Fitting a minibinder to a DUF6301 family protein

This site posed a problem of mixed chemistry. The target, a DUF6301 family protein from Micropruina sp., offered strands and a helix bearing oily side chains, with polar and charged groups among them and in the neighbouring loops. A partner had to cover the oily patches while compensating any polar group it cut off from water. All structures and binding changes described here were predicted by computation, and none was observed experimentally.

The target sequence was: MTWKAMSAQRAADIVDFWLAAGWPQTPAQVQQLGEGIGWTPDDDEMMENGADGLSEPAVAIVSMPTGETASLNFWVTDIVRDLGDEGEEFLDDQYALVVREGVRRWGEAVLSDSGGRSAQWDHADGARTVVARGKRSVTVDFTTPQYAQVLRELGE

The starting minibinder, 77 residues long, was: MKAKVIKYRLSSGGDPMEVKVYWPEGKEEEAEEEVKKYLRKLIKMYDIDEVEEIEVEEIEAKLSEPVIVGSHKNVLN

In silico complex, binder last:
């Protein structure tokens, strides 16, 4: 079985795309903008990433109570359902590649290994990116400047 | 001002994930609606088959609206 992943450059390009989008945006505006990176609108304020050959194409849009976008979450890798040494190595390698590219582009990350591994950047405009090595996948969470400020005020 | 912090455990075939929600005092109905919307998206995206409230605590916080914090460390997948 061969697991797929987007390249670290592609993952970072997607983050840079959203950094440049201008915030705030509504989920509907995000769905339209996402077509520029090969994502398509789906029901329930979600999107699909059909451009990177991943087994799970879903992209989540999280909204604030005001109706503005709070965050986006997308997959870097397939979901690795048969964890073994090969699956763990695949995820570790893909995580390391994305984090290395993020450091090159955005500077030092705040690293964490509580409950899994993650790397976090608070960007100059206040937006936040987290690359997470979960149990069965690598994902990226992009948080808008407005919502990231709320999280920072809560100590998150 | 006070808020509740509620943790939810989400299971996807036995792989637990956690989501934290800040729940401002006096905004219970609004918070419930926002939490339901968020959980429906996670259930659909990650094929969640179980949602459990596992922890509630009270904090001092200046919140006027509900806040949902995905646990990046527990990964929503």
């Amino acid at each position: 079985m061969t697991w797929k992943a987007m390249s670290a450059q592609r993952a970072a390009d997607i983050v840079d795309f959203w950094l440049a989008a201008g915030w705030p945006q509504t989920p509907a505006q995000v769905q339209q903008l996402g077509e520029g990176i090969g994502w398509t609108p789906d029901d329930d304020e979600m999107m699909e990433n059909g451009a990177d050959g991943l087994s799970e194409p879903a992209v989540a849009i999280v909204s604030m109570p005001t109706g503005e976008t709070a965050s986006l979450n997308f997959w870097v890798t397939d979901i690795v359902r048969d964890l073994g040494d090969e699956g763990e190595e695949f995820l570790d390698d893909q995580y390391a590649l994305v984090v290395r590219e993020g450091v090159r582009r955005w500077g030092e990350a705040v690293l964490s290994d509580s409950g899994g591994r993650s790397a976090q950047w608070d960007h100059a405009d206040g937006a936040r990116t987290v690359v997470a090595r979960g149990k069965r996948s690598v994902t990226v969470d992009f948080t808008t400047p407005q919502y990231a400020q709320v999280l920072r005020e809560l100590g998150e | 001002m006070k808020a509740k912090v509620i943790k939810y455990r989400l299971s996807s075939g036995g792989d637990p994930m956690e989501v934290k929600v800040y729940w401002p005092e006096g905004k219970e109905e609004e918070a419930e609606e926002e939490v339901k919307k968020y959980l429906r998206k996670l259930i659909k995206m990650y094929d969640i088959d179980e949602v459990e409230e596992i922890e509630v605590e009270e904090i001092e916080a200046k919140l006027s609206e509900p806040v949902i914090v995905g646990s990046h460390k527990n990964v929503l997948n």

The binder's first helix laid Tyr38, Met45 and Tyr46 against the target's strands, while its Tyr22, Leu63 and Val67 gathered around target Leu154. A script chose the substitutions, and each variant was built from and compared with the working design, the best one up to that point.

Binding-wise, the p.Lys41Glu variant was predicted to be impaired. In the binder's first helix, Lys41 had formed a salt bridge with target Glu45 and a hydrogen bond to the backbone of target Ile61. Glutamate made neither, resting against target Met46 instead. Removing a hydrogen-bond donor and placing a negative charge near another probably explained the loss, and lysine stayed.

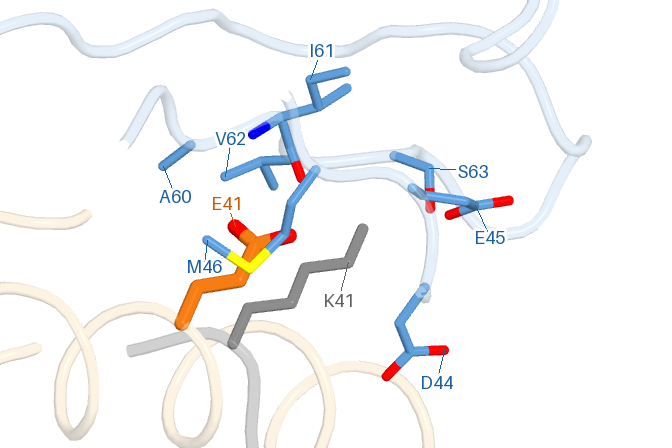
The p.Lys41Glu substitution, with the old side chain gray, the new one orange, and target residues including Glu45, Met46 and Ile61 blue. Each close-up shows one of several predicted models, with close polar atoms joined by dashes; the text follows the consensus of the predictions, so the two can differ.

When p.Glu30Ala, p.Val56Glu and p.Asn74Ser were applied together, binding was expected to persist essentially unchanged. Binder positions 30, in the first helix, and 56, in the third strand, had little or no contact with the target. In a binder loop, Ser74 gained a backbone-to-backbone hydrogen bond with target Gly116, but the set brought no net benefit and was dropped.

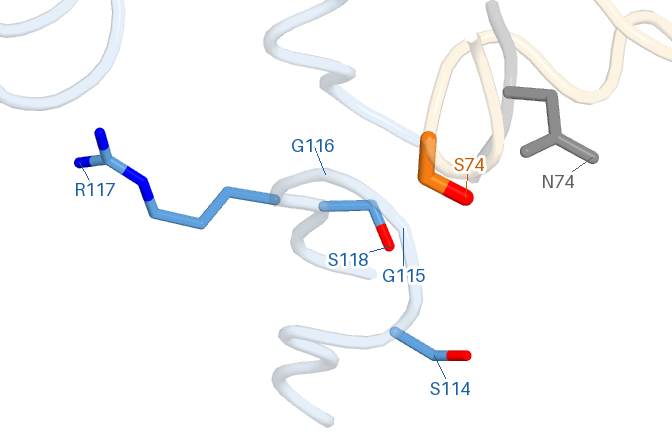
The p.Asn74Ser substitution beside target residues Ser114 to Ser118.

As a result of p.Pro66Leu, predicted affinity was neither gained nor lost. The binder's loop proline had only grazed target Pro65, whereas leucine settled against it. The added nonpolar contact may have been too small to matter, or offset by a looser backbone. Proline was retained.

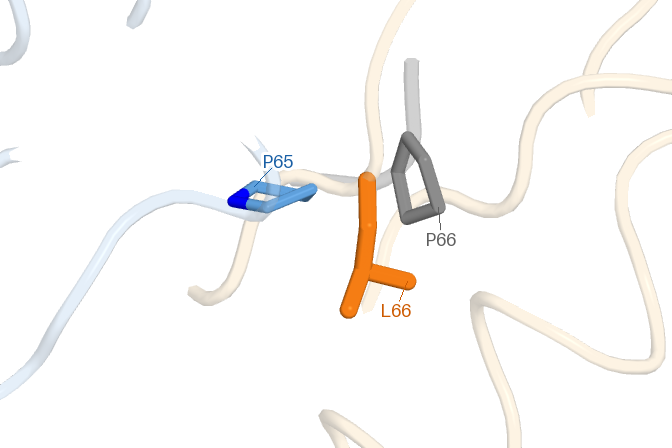
The p.Pro66Leu substitution with target Pro65.

Binding-wise, the variant combining p.Asp15Glu, p.Glu34Arg and p.Leu63Val was modelled as about the same. On the binder helix, Arg34 added contact with target Met64 and a hydrogen bond to the backbone of target Ser63. In the binder's loops, however, Glu15 lacked aspartate's salt bridges to target Lys135 and Arg136, and the shorter Val63 scarcely reached target Leu154. Gains and losses may have cancelled, and none of these substitutions was kept.

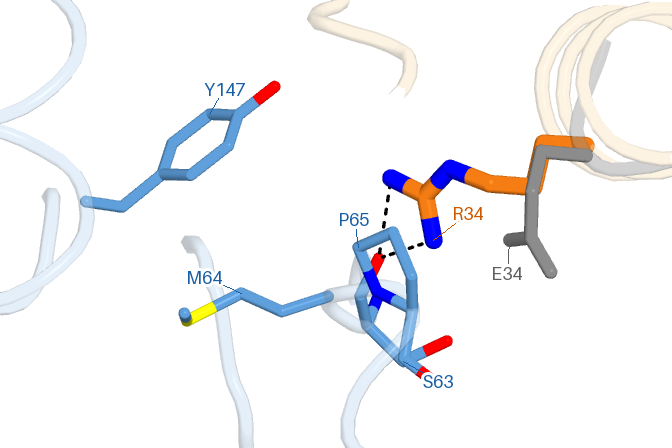
The p.Glu34Arg substitution with target Ser63, Met64, Pro65 and Tyr147.

When p.His72Asn was applied, computed binding held level. The binder's loop histidine had lain against target Val130 and Asp141, and the smaller asparagine kept only the valine contact. Touching the aspartate apparently contributed little in this setting. The working design kept histidine.

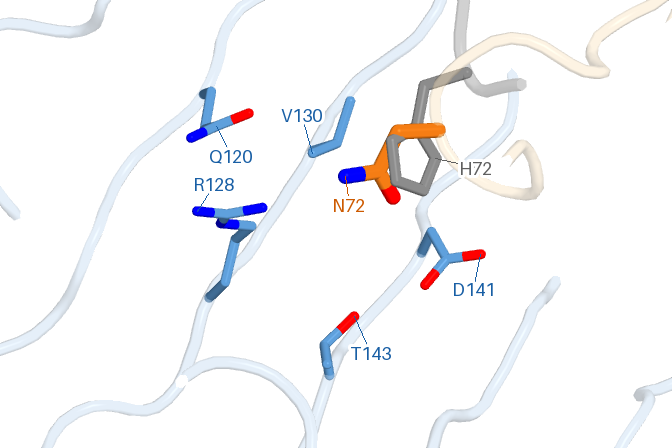
The p.His72Asn substitution among target residues including Val130 and Asp141.

As a result of p.Tyr38Met, predicted affinity hardly moved. The aromatic ring on the binder helix had covered target Val62, while methionine only brushed target Ser63, Met64 and Pro65. Binder Met45 also traded target Ala58 for Asn73 and Phe74, a rearrangement that may have compensated. Tyrosine stayed.

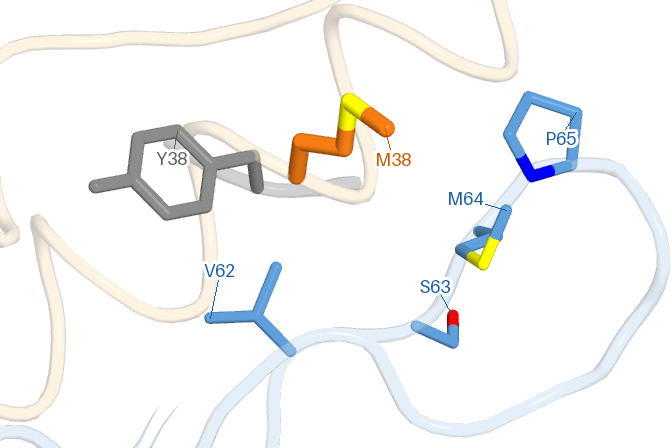
The p.Tyr38Met substitution beside target residues Val62 to Pro65.

In binding terms, the p.Lys73Ser variant was predicted to be unchanged. The binder's loop lysine had skimmed target Ser114, Gly115 and Gly116. Serine's hydroxyl offered different chemistry, and the residue hydrogen-bonded to target Thr139, but neighbouring binder His72 lost contact with target Val130. This seemingly even exchange was not adopted.

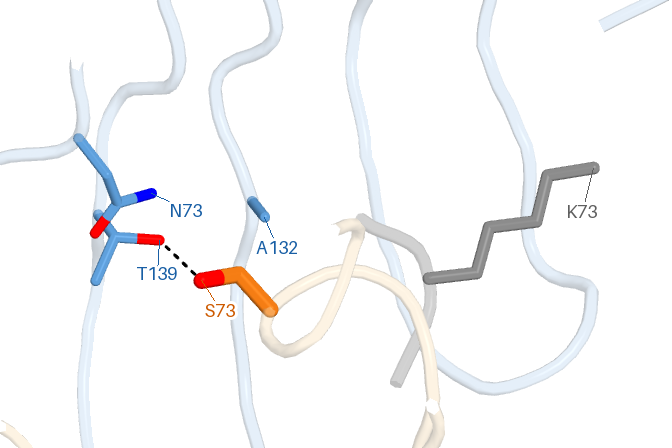
The p.Lys73Ser substitution with target Asn73, Ala132 and Thr139, the old binder laid onto the new pose.

When p.Asn77Gln was applied, the hold on the target was expected to remain similar. The binder's terminal asparagine had rested on target Trp75 and hydrogen-bonded to target Ser137. The longer glutamine gave these up for glancing contacts, suggesting that the chain end was no essential anchor. The working design stood.

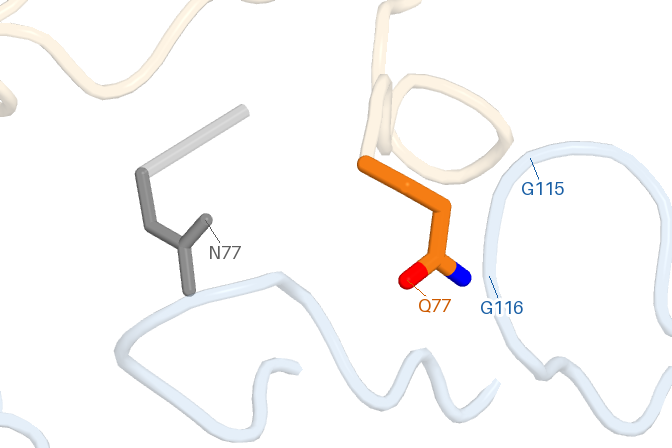
The p.Asn77Gln substitution with target Gly115 and Gly116, the old binder laid onto the new pose.

As a result of p.Lys73Arg, modelled affinity neither rose nor fell. Arginine preserved the positive charge in this binder loop but only brushed target Gly115. Like lysine, it found no acidic partner, which plausibly accounted for the tie, and it was set aside.

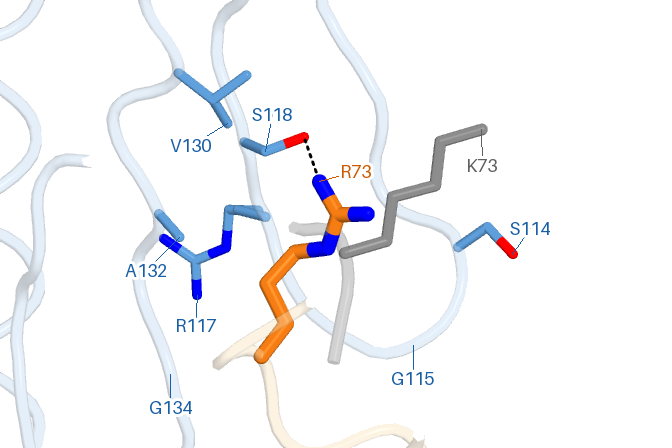
The p.Lys73Arg substitution near target Ser114, Gly115 and Val130, the old binder laid onto the new pose.

Binding-wise, the variant with p.Asp15Glu alone was computed to be unchanged. This time glutamate preserved the binder loop's salt bridges to target Lys135 and Arg136, and binder Leu76 gained a backbone hydrogen bond with that lysine. The basic patch seemed to accept either length of acidic side chain. Aspartate remained.

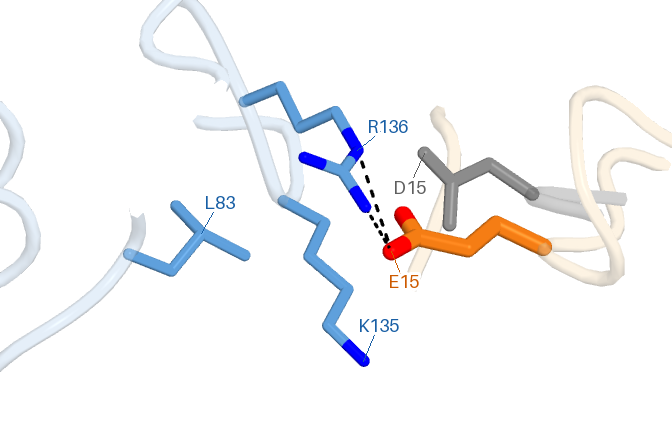
The p.Asp15Glu substitution with target Leu83, Lys135 and Arg136.

When p.Glu34Tyr was applied, binding was predicted to strengthen. Glutamate on the binder helix had leaned only on target Pro65. Tyrosine lay along target Ser63, Met64 and Pro65 and hydrogen-bonded to the Ser63 backbone. A broad ring tipped with a donor probably suited this stretch, since aromatic faces sit well against proline. Arginine had made similar contacts without a net gain, but its companion substitutions clouded the comparison. The Tyr34 variant became the working design.

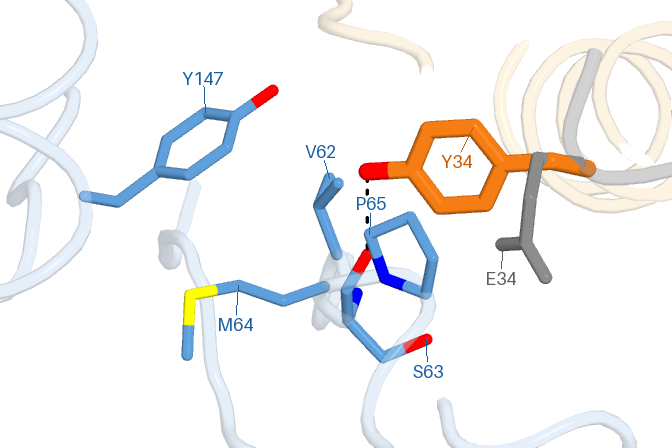
The p.Glu34Tyr substitution with target residues including Ser63, Met64 and Pro65.

As a result of p.Tyr34Phe, p.Lys73Arg and p.Asn77Asp together, predicted affinity was lost relative to that design. Binder Phe34 still covered target Met64 and Pro65 but, lacking a hydroxyl, made no hydrogen bond to Ser63. Binder Arg73 reached target Val130, and Asp77 gave up a faint contact with target Lys135. The missing hydroxyl was a plausible cause, although no variant isolated it. The set was discarded.

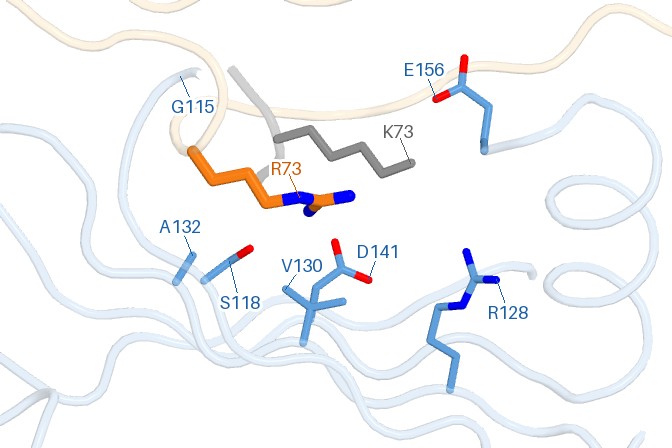
The p.Lys73Arg substitution among target residues including Ser118, Val130 and Asp141.

Binding-wise, the p.Lys73Asn variant was modelled as level with the working design. There, binder Lys73 had no lasting contact, whereas the new asparagine hydrogen-bonded to the target's own Asn73. Such a bond may merely have replaced bonds to water, and the substitution was not carried forward from this variant.

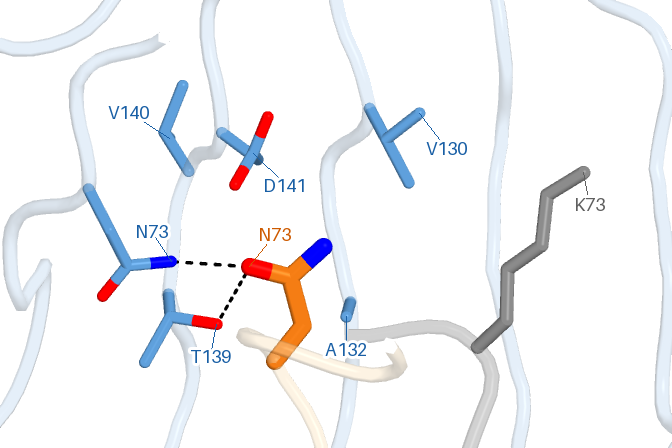
The p.Lys73Asn substitution near target Asn73, Thr139 and Asp141, the old binder laid onto the new pose.

When p.Asp15Glu, p.Glu65Pro and p.Ile68Gln were applied, binding was expected to weaken sharply. The binder could not be placed reliably, so its new contacts were unknown. Previously, its loop residue Glu65 had touched target Pro65, and Ile68, in its fourth strand, had made a backbone hydrogen bond to target Tyr147. Because Glu15 had been tolerated alone, suspicion fell on proline constraining the loop or glutamine unsettling the strand. All three were dropped.

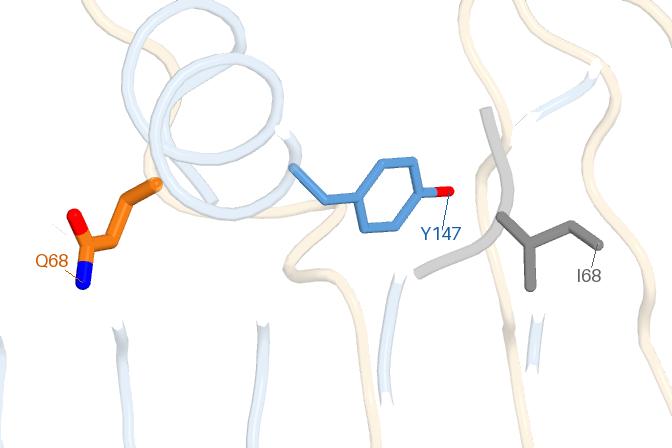
The p.Ile68Gln substitution with target Tyr147, the variant laid onto the earlier design's pose.

As a result of p.Gly70Lys, predicted affinity was gained. Glycine in the binder's fourth strand had made no persistent contact. Lysine reached the target's strands, forming a salt bridge with Asp141 and a hydrogen bond with Asn73. Its length and positive tip probably suited this polar patch well enough to outweigh losses elsewhere, including the salt bridge from binder Asp15 to target Lys135. Lys70 joined Tyr34 in the working design.

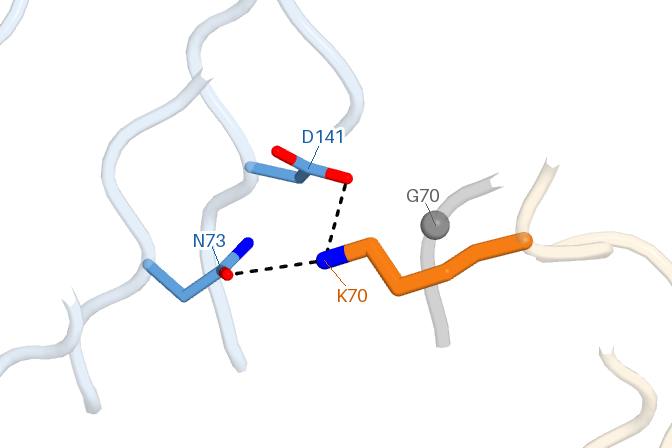
The p.Gly70Lys substitution with target Asn73 and Asp141.

Binding-wise, the variant combining p.Glu65Ser, p.Lys73Asn and p.Val75Glu was predicted to be improved. These binder loop residues explained little directly: Ser65 still touched target Pro65, while Asn73 and Glu75 only grazed target Ser114. Elsewhere, target Arg81 gained a salt bridge with binder Asp47 and a hydrogen bond with the backbone of binder Gly13, and binder His72 met target Ser118. The benefit may therefore have been indirect. All three were carried forward, with none individually credited.

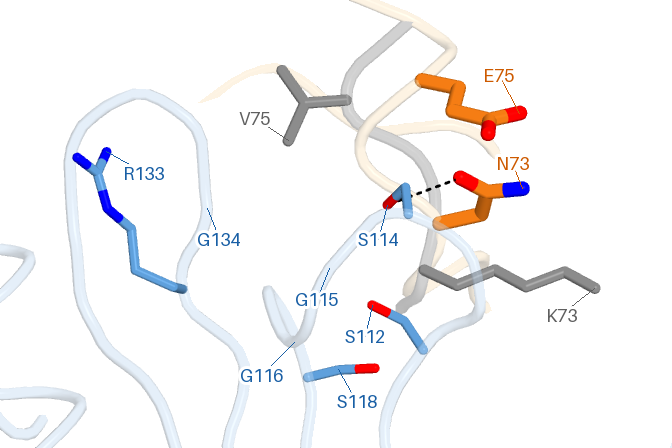
The p.Lys73Asn and p.Val75Glu substitutions near target residues including Ser112, Ser114 and Gly116.

When p.Ala31Gly was applied, computed binding weakened. Neither residue made lasting contact with the target, yet binder Asp47 lost its salt bridge to target Arg81, and binder Tyr46 and Pro66 parted from target Thr139 and Pro65, respectively. Glycine tends to destabilize helices, so it may have loosened the first helix, where it sat. Alanine stayed.

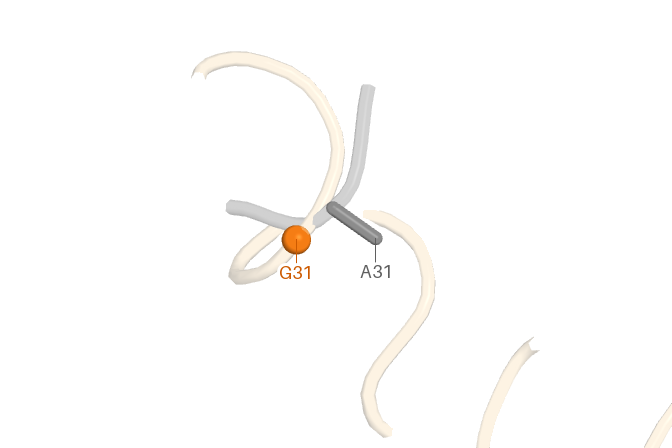
The p.Ala31Gly substitution, with no target residue close enough to be drawn.

As a result of p.Leu42Lys, p.Ile59Val and p.His72Pro, predicted affinity fell steeply. In the binder loop, Pro72 lost histidine's hydrogen bond to target Asp141 and its contact with target Ala132. Binder Lys42 put a charge at a formerly oily helix position, while Val59, in the third strand, stayed clear of the target. The pose shifted, and binder residues 13 to 15 lost hydrogen bonds to target Arg81, Arg136 and Lys135. Proline or lysine may have distorted the fit, but their effects could not be separated. The variant was discarded.

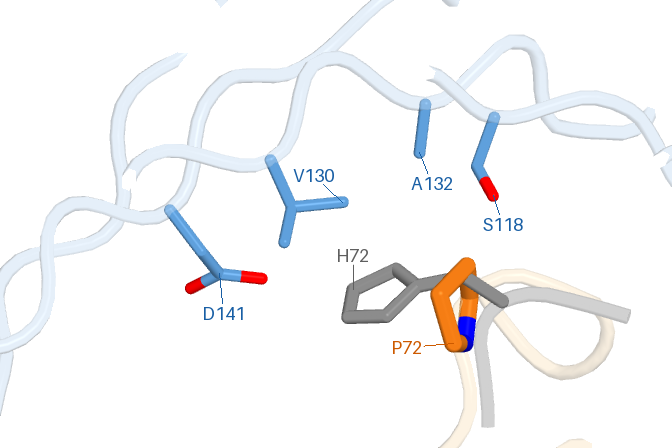
The p.His72Pro substitution with target Ser118, Val130, Ala132 and Asp141.

The best design overall thus carried p.Glu34Tyr, p.Glu65Ser, p.Gly70Lys, p.Lys73Asn and p.Val75Glu. It was predicted to bind far better than the start, with a confidently modelled interface.

Its sequence was: MKAKVIKYRLSSGGDPMEVKVYWPEGKEEEAEEYVKKYLRKLIKMYDIDEVEEIEVEEIEAKLSSPVIVKSHNNELN

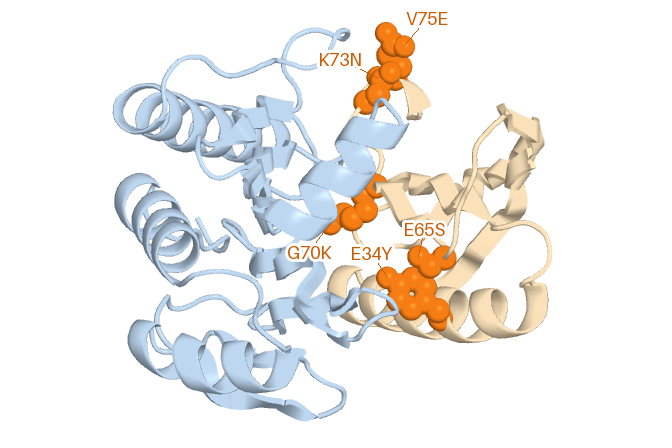
The final complex, with the target pale blue, the binder pale orange, and side chains that differ from the start as orange spheres.

What, then, did this target want? Along the binder helix, the predictions favored tyrosine at 34, offering a ring and a donor to target Ser63 through Pro65, and lysine at 41, facing target Glu45. On the fourth strand they favored a long, positive side chain at 70, reaching target Asp141 and Asn73. Each of these preferences was supported by a single substitution.

The rest of the modelled interface was less directly tested. Binder Met45 and Tyr46 supplied nonpolar cover around target Trp75, as binder Tyr22, Leu63 and Val67 did around target Leu154. Binder Lys20, Lys44 and Asp47 met opposite charges at target Glu156, Asp44 and Arg81, respectively. Either acidic residue at binder position 15 suited the target's basic loop, and binder Ser65, Asn73 and Glu75 were favored only as a group.

The predictions argued against an acid at binder position 41 and glycine at 31. More tentatively, since these changes came in combinations, they disfavored removing the hydroxyl at 34, placing proline at 65 or 72, or making the oily positions 42 and 68 polar. Single changes in the binder's tail made little difference. Above all, the predictions favored side chains that reached complementary partners from an intact helix or strand.